Antibody Fv mutations against a Mu-like prophage FluMu protein

The target was the Mu-like prophage FluMu N-terminal domain-containing protein from Roseobacteraceae: MKLFIQATTPSGTFFRAGRMWTKDGTVVDSDDFTDADAKAIENEPHLKVRTATPAEIAASDVPAAIPTEAEVIDALLSAIPQMADDDFTKAGLPDMGKLRAAVAIDDKLVTPELRDAAMEQLVKGGFKAPLKA

The starting Fv had these heavy (HC) and light (LC) chains, each numbered sequentially: VH: EVQLQESGPSLVKPSQTLSLTCSVTGDSVTSITWSWIRKFPGNKLEYMGYITLRGTTGYHPSLKSRISITRDTSKNQYYLQLNSVTTEDTATYYCASLRRDVWGAGTTVTVSS VL: DIVLTQSPATLSVTPGDSVSLSCRASQSVGSDLHWYQQKSHESPRLLIKYASELVSGIPSRFSGSGSGTDFTLSINSVETEDFGMYFCQQRNDYPYTFGGGTKLEIK

A model of the two together, with the target as the first chain:
Amino acid sequence: MKLFIQATTPSGTFFRAGRMWTKDGTVVDSDDFTDADAKAIENEPHLKVRTATPAEIAASDVPAAIPTEAEVIDALLSAIPQMADDDFTKAGLPDMGKLRAAVAIDDKLVTPELRDAAMEQLVKGGFKAPLKA
Amino acid sequence: EVQLQESGPSLVKPSQTLSLTCSVTGDSVTSITWSWIRKFPGNKLEYMGYITLRGTTGYHPSLKSRISITRDTSKNQYYLQLNSVTTEDTATYYCASLRRDVWGAGTTVTVSS
Amino acid sequence: DIVLTQSPATLSVTPGDSVSLSCRASQSVGSDLHWYQQKSHESPRLLIKYASELVSGIPSRFSGSGSGTDFTLSINSVETEDFGMYFCQQRNDYPYTFGGGTKLEIK
Repeated sequence: MKLFIQATTPSGTFFRAGRMWTKDGTVVDSDDFTDADAKAIENEPHLKVRTATPAEIAASDVPAAIPTEAEVIDALLSAIPQMADDDFTKAGLPDMGKLRAAVAIDDKLVTPELRDAAMEQLVKGGFKAPLKA
Repeated sequence: EVQLQESGPSLVKPSQTLSLTCSVTGDSVTSITWSWIRKFPGNKLEYMGYITLRGTTGYHPSLKSRISITRDTSKNQYYLQLNSVTTEDTATYYCASLRRDVWGAGTTVTVSS
Repeated sequence: DIVLTQSPATLSVTPGDSVSLSCRASQSVGSDLHWYQQKSHESPRLLIKYASELVSGIPSRFSGSGSGTDFTLSINSVETEDFGMYFCQQRNDYPYTFGGGTKLEIK
């Protein structure tokens, strides 16, 4: 069953069930999710879930545009707070390998510069990186 | 088409501040990450630092105490400032975008008495 | 810092020869290794990105291979315009670093 899932946050992005969702919406197959992840998505107040239209299904076969650096930063802003404590380095930065795995963005576009820009904004907003003993 | 052009002095005395300008055309200085890179005599290349679309900067550890990268969005330019230069700072300086795979022509700066 | 060691330092060849240039990283950089050419009085020109992706407009006689720590730039049938410096660069994590270069010169 093909679903159309949209983030409803003011930022237009929301990380849930192992991926980033956007306000523009994503067509997914419900069979690609575990029962636990499907339930988490269905019950999430920041996600709007419905059956995808035929037009939306057809549009999902068109290759996605390459994201801008601004779009990459926005994805990182949503992903970093969801990362496990062990995914941060001793310096308090997201490990680049773990960060790239946490977003549905080509690894080549997820760069240390954009990680640093996202972290600067998060820390200004009160985010506290996990401390190592 | 993105184009980058460096400008600034060709000669700077030791202990002075080196200031270079990169003029950007064909893209906005606030749309992507921009870099400064230098090439020493003897063909050694060094990535000096960057400024992101959000204004976040990062610097090579050996330069951290002396380097500043800034920008002026109204002029569509970004800048390199390197304080307290020595003869070891003699190099050709490039502005670049690694995302766009574009480099300026470079400007050679000599630090000499 | 990730150190990139290029070998040989100088490679003397006759036009028409085929050559391989080596770049070895001090730790894994995955495929985030890039090759540049720089001729006298020019800015660096990107040839190969991400170890093996030929840049649009670069002649097909250039190719790249490798992953992790060991990388090779190959030039099949060197032409006179190919003489100059060749640098590898890693972008796996900051600070980004360059190799010391290989000079390709006419024999």

All structures and outcomes here were computed with a structural model, so they are plausible predictions that no measurement has confirmed.

The first design made HC I32Y/R54N in the starting Fv, which served as the template. I32 in CDR-H1 had rested against target E69, while R54 in CDR-H2 had packed against target I73, formed a salt bridge with D74 and hydrogen-bonded to Q121. The pair was expected to reduce affinity and was dropped. No reliable pose emerged, so the contacts could not show which mutation was responsible.

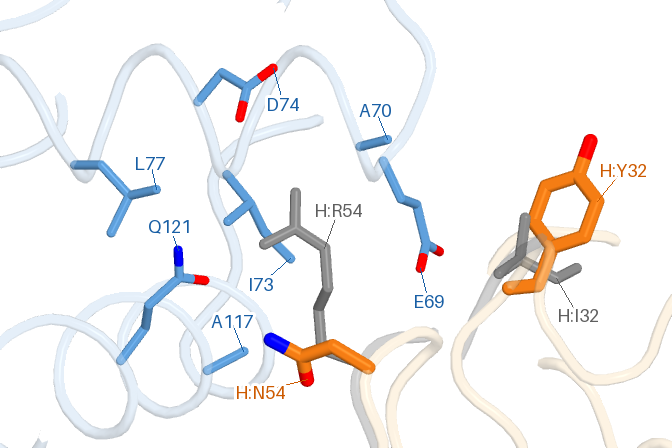
HC R54N and I32Y are shown near target E69, I73, D74 and Q121, with old side chains in gray, new ones in orange and target residues in blue. Dashes in these pictures mark polar contacts in a single prediction; the text follows the consensus of the predictions, so the two can differ.

HC Y50I/LC Y50D replaced a tyrosine in each chain. HC Y50 had lain against target E113 and hydrogen-bonded to D116, and LC Y50 had leaned on target K108. The calculation strongly disfavored this design. Its placement on the target was uncertain, but removing both rings may have cost too much packing against those long, charged side chains.

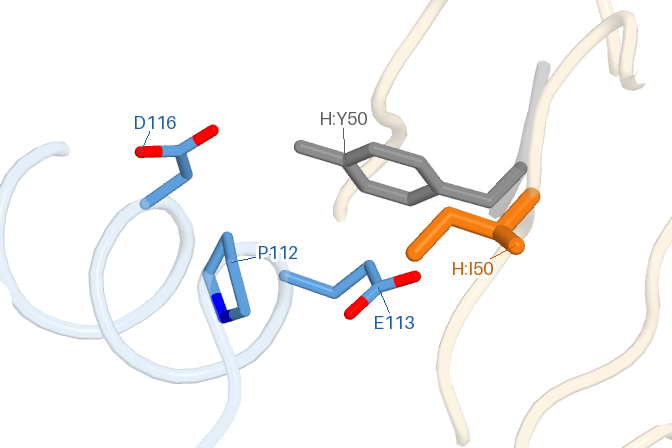
HC Y50I is overlaid on the template's pose beside target P112, E113 and D116.

HC T52I/LC E53K changed a CDR-H2 threonine that sat against target E113 and A117, and a CDR-L2 glutamate that formed a salt bridge with target K108. It underperformed badly in silico and gave no dependable pose. Isoleucine may have crowded the target helix, and lysine would have faced another positive charge, though the two effects were not separated.

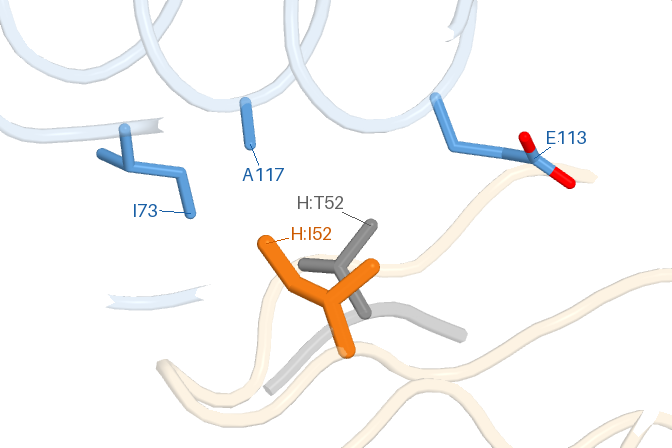
HC T52I is shown with target I73, E113 and A117.

HC R54T/LC N92Y altered the arginine that reached target I73, D74 and Q121, along with a CDR-L3 asparagine that only grazed target R100 and P112. This design was expected to enhance affinity and became the template. HC T54 just brushed target I73, A117 and Q121, while LC Y92 hydrogen-bonded through its backbone to target R100. Nearby, LC D93 gained packing against target M96, and LC Y94 against target P112. A better seated CDR-L3 probably outweighed the lost salt bridge, but neither mutation was tested alone.

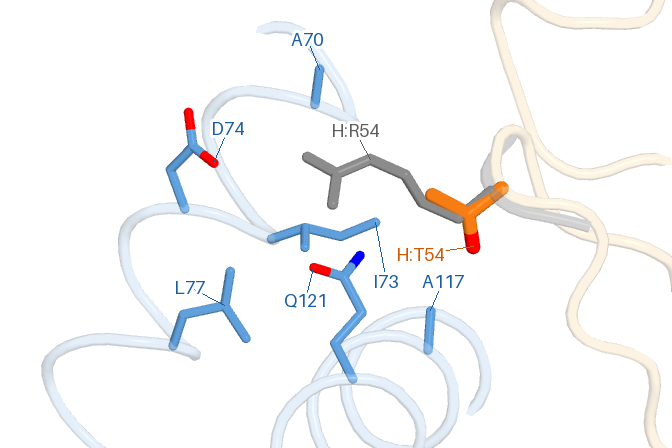
HC R54T is shown among target I73, D74, A117 and Q121.

LC D93I replaced the CDR-L3 aspartate that touched target M96 and formed a salt bridge with R115. The mutation was expected to hurt and was not kept. Isoleucine found no lasting contact, and the backbone bond from LC Y92 to target R100 disappeared, suggesting that the charge pair had also held the loop in place.

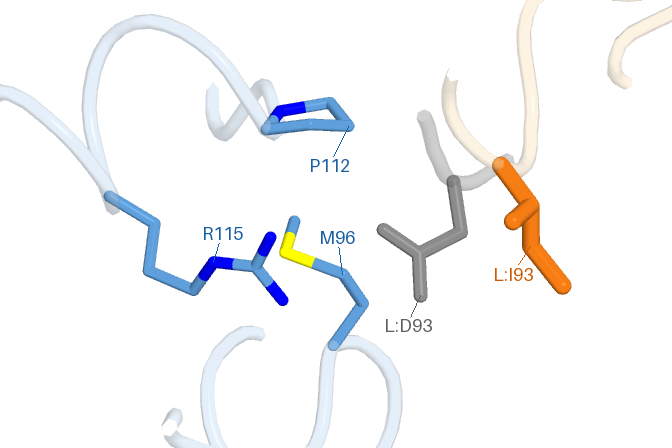
LC D93I is shown with target M96, P112 and R115.

LC D93L put leucine in place of the same aspartate, the partner of target M96 and R115. It underperformed the template in silico. Leucine made only glancing contact with M96, and LC Y92 again lost its bond to target R100. A hydrophobic side chain near the methionine was apparently no substitute for a carboxylate near the arginine.

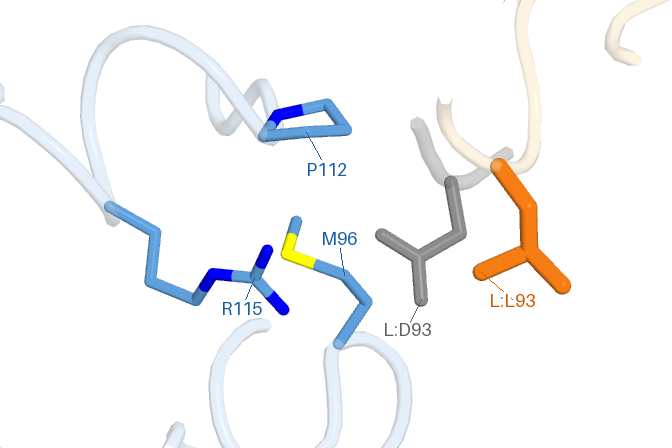
LC D93L is shown beside target M96, P112 and R115.

HC T33D/LC D93G paired another change to that aspartate with one in CDR-H1, where T33 had hydrogen-bonded to target E69 through both backbone and side chain and had packed against E113. A large reduction in affinity was expected. The model could not settle on a pose. Placing an acid between two target glutamates probably caused repulsion, and glycine could not have kept the salt bridge to target R115.

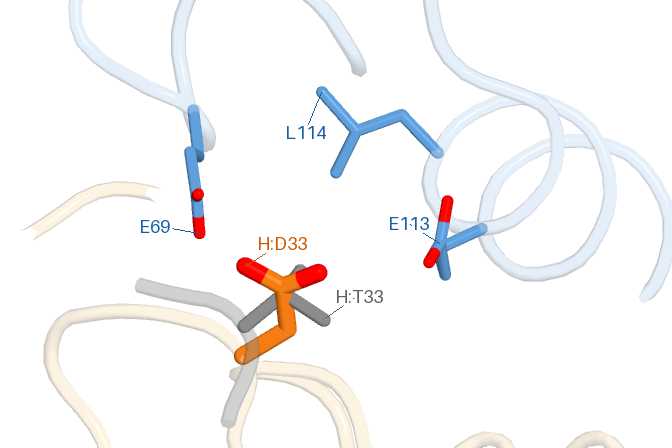
HC T33D is shown with target E69, E113 and L114.

HC T52R exchanged the threonine lying against target E113 and A117 for arginine. It was heavily disfavored by the calculation, with no trustworthy pose. Although a positive charge might seem to suit this acidic helix, the site probably lacked room for a larger side chain, as the design containing T52I had also hinted.

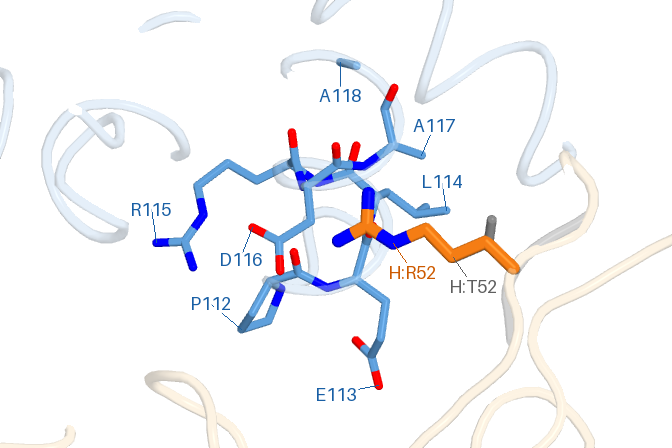
HC T52R is laid onto the template's pose next to target E113, D116 and A117.

LC S31K/Y50W changed a CDR-L1 serine with no stable target contact and the CDR-L2 tyrosine that, in this template, packed against target K108 and hydrogen-bonded to its backbone. The design outperformed the template in silico, and both mutations were carried forward. W50 lay across target D107 and K108, whereas K31 made no persistent contact. CDR-L3 lost the Y92 bond to target R100 and the packing of D93 and Y94 against target M96 and P112. The broader indole ring, or added positive charge near D107, may have compensated.

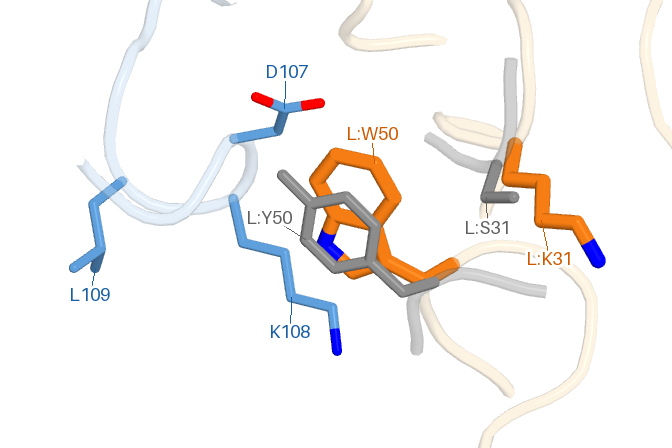
LC Y50W and S31K are shown with target D107, K108 and L109.

HC Y50K substituted lysine for the tyrosine that contacted target E113 and D116. It was expected to hurt greatly, and the complex could not be modelled with confidence. Complementary charge on a flexible chain seemed unable to replace a rigid ring and its hydroxyl.

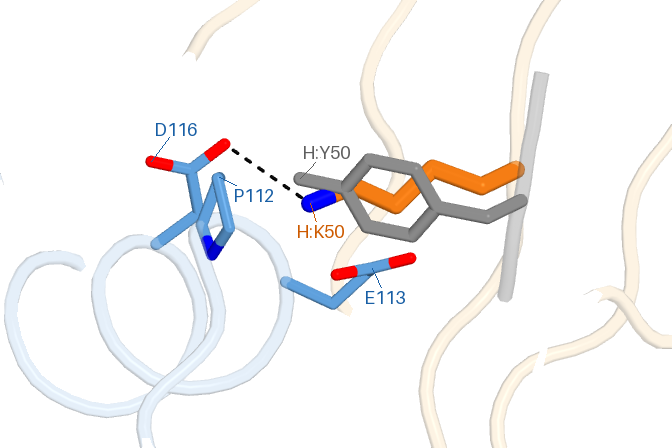
HC Y50K is shown near target P112, E113 and D116.

HC T33R/LC E53K replaced the threonine that held target E69 and touched E113, and the glutamate paired with target K108. The design fell far short of the template in silico. No reliable pose was found, but arginine was probably too long for the threonine's close hydrogen bonds, and the charge reversal would again have opposed K108.

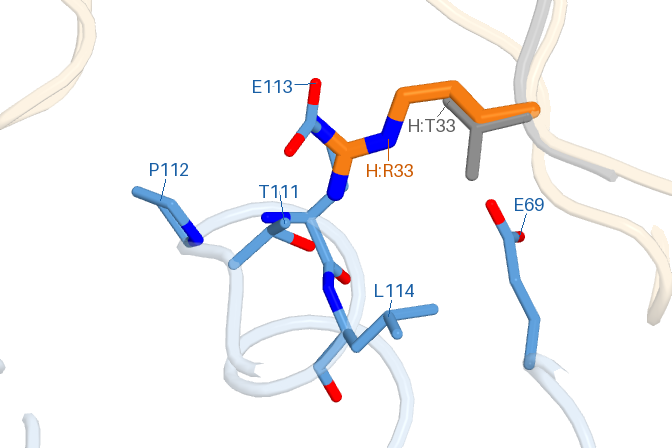
HC T33R is overlaid on the template's pose near target E69, E113 and L114.

HC Y50G removed the side chain that packed against target E113 and bonded to D116. This was expected to reduce affinity sharply. Glycine made no steady contact, although LC D93 regained packing with target M96 and LC Y94 met target P112 and E113. Those gains apparently could not make up for the missing tyrosine.

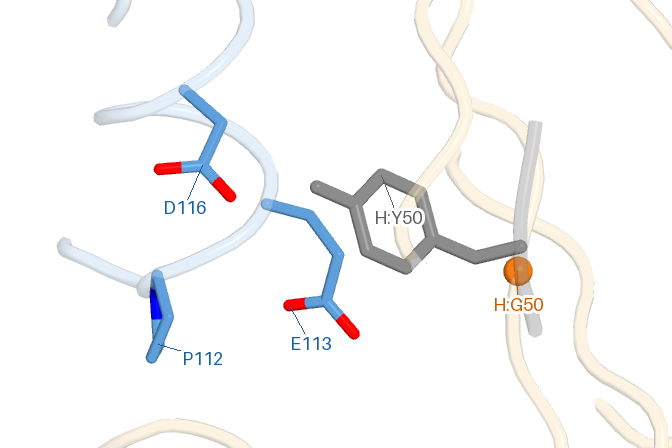
HC Y50G is shown with target P112, E113 and D116.

HC T54D changed a threonine that lightly touched target I73 and A117. The calculation disfavored it. Aspartate gained a hydrogen bond to target Q121, but HC T52 lost its packing against target A117, as did HC T56 against target D116 and E120. The extra negative charge may have pushed CDR-H2 away from this acidic surface.

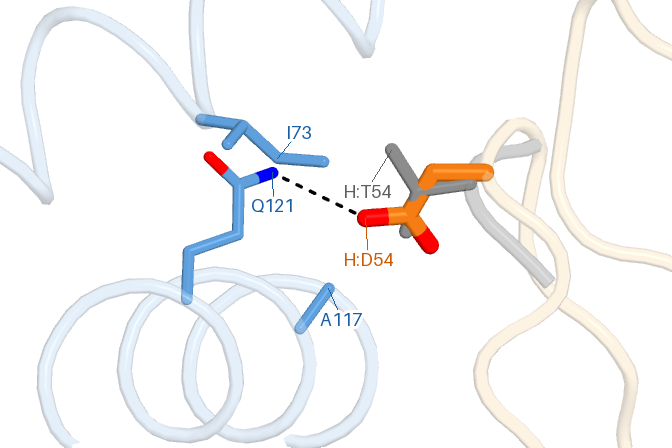
HC T54D is shown beside target I73, A117 and Q121.

LC D32Y replaced the CDR-L1 aspartate that formed a salt bridge with target R100. It was expected to enhance affinity greatly, and the design became the template. Tyrosine packed against R100 and hydrogen-bonded to target D107. The backbones of LC R91 and Y92 gained bonds to R100, and LC D93 again met target M96, while HC R99 lost packing with target E69 and LC W50 with D107. The ring probably steadied the target arginine where CDR-L3 could bond to it, which seemed worth more than the salt bridge.

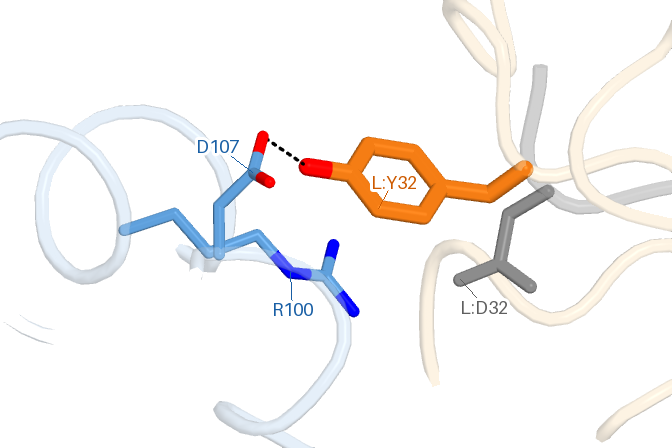
LC D32Y is shown with target R100 and D107.

HC S31Q/Y50L changed a CDR-H1 serine that skimmed target E69 and the tyrosine engaging target E113 and D116. The design underperformed by a wide margin in silico, and its pose was unresolved. Given the other substitutions of HC Y50, losing the ring and hydroxyl was the likelier cause, though S31Q was not tested alone.

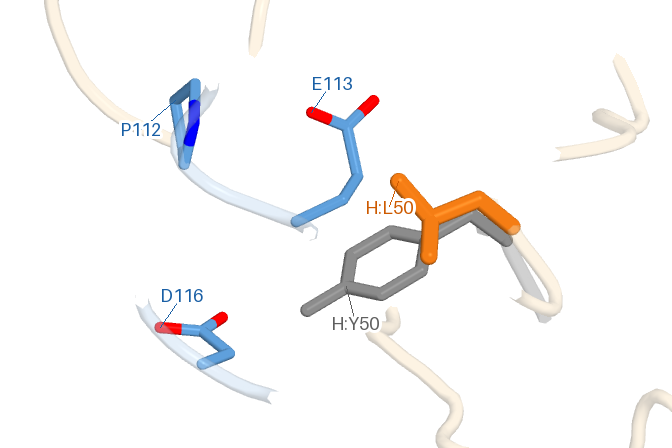
HC Y50L is laid onto the template's pose beside target P112, E113 and D116.

LC D93A/Y94H altered neighbors in CDR-L3, where D93 had contacted target M96 and R115 and Y94 had rested on target P112. The calculation strongly disfavored the pair. Histidine packed against P112 and E113 and hydrogen-bonded to E113, but alanine had no stable contact. LC R91 and Y92 lost their backbone bonds to target R100, and Y92 also lost a bond to the backbone of target G97. As before, removing the aspartate appeared to loosen the loop.

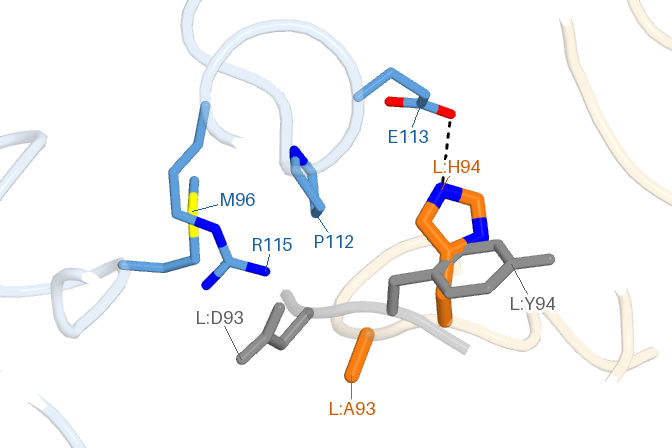
LC Y94H and D93A are shown with target M96, P112, E113 and R115.

The best design carried HC R54T and LC S31K/D32Y/Y50W/N92Y. It far outperformed the starting Fv in silico, and its interface was predicted with confidence. Its sequence was: VH: EVQLQESGPSLVKPSQTLSLTCSVTGDSVTSITWSWIRKFPGNKLEYMGYITLTGTTGYHPSLKSRISITRDTSKNQYYLQLNSVTTEDTATYYCASLRRDVWGAGTTVTVSS VL: DIVLTQSPATLSVTPGDSVSLSCRASQSVGKYLHWYQQKSHESPRLLIKWASELVSGIPSRFSGSGSGTDFTLSINSVETEDFGMYFCQQRYDYPYTFGGGTKLEIK

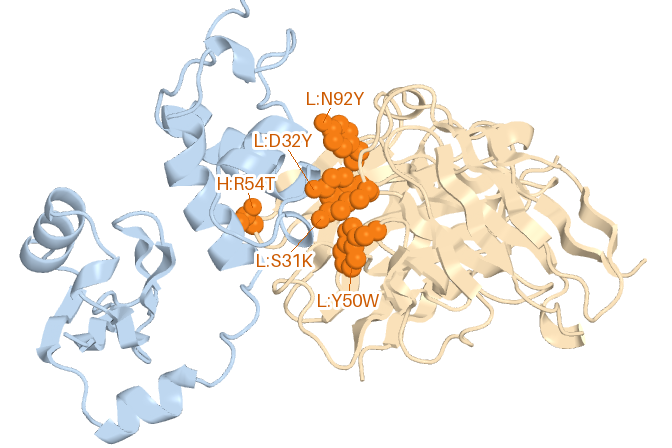
The whole final complex is shown with the target in pale blue, the binder in pale orange and the side chains that differ from the start as orange spheres.

Overall, the predictions favored keeping the HC residues that met the target's acidic helices. The clearest was HC Y50 against target E113 and D116, where every design with a replacement did much worse. Compact threonines were preferred at HC 52, beside target A117, and at HC 33, bonded to target E69, although the latter was only changed in pairs. Threonine was also favored over aspartate at HC 54. HC L53, T56 and R99 and LC Y96 contributed contacts but were never varied.

On the LC side, the predictions favored tyrosine at position 32 against target R100 and D107, and aspartate at 93 for target R115. Glutamate at LC 53 and tryptophan at LC 50 suited target K108, and tyrosine at LC 92 bonded to target G97 and R100, though the evidence for these came from paired mutations. The same caveat applied to LC K31, which in the final model formed a salt bridge with target D107 and packed against K108. The calculation disfavored designs with bulk at HC 52, charge at HC 33, an acid at HC 54, lysine at LC 53 or an uncharged residue at LC 93, and a new hydrogen bond did not appear to pay when the surrounding loop lost its contacts.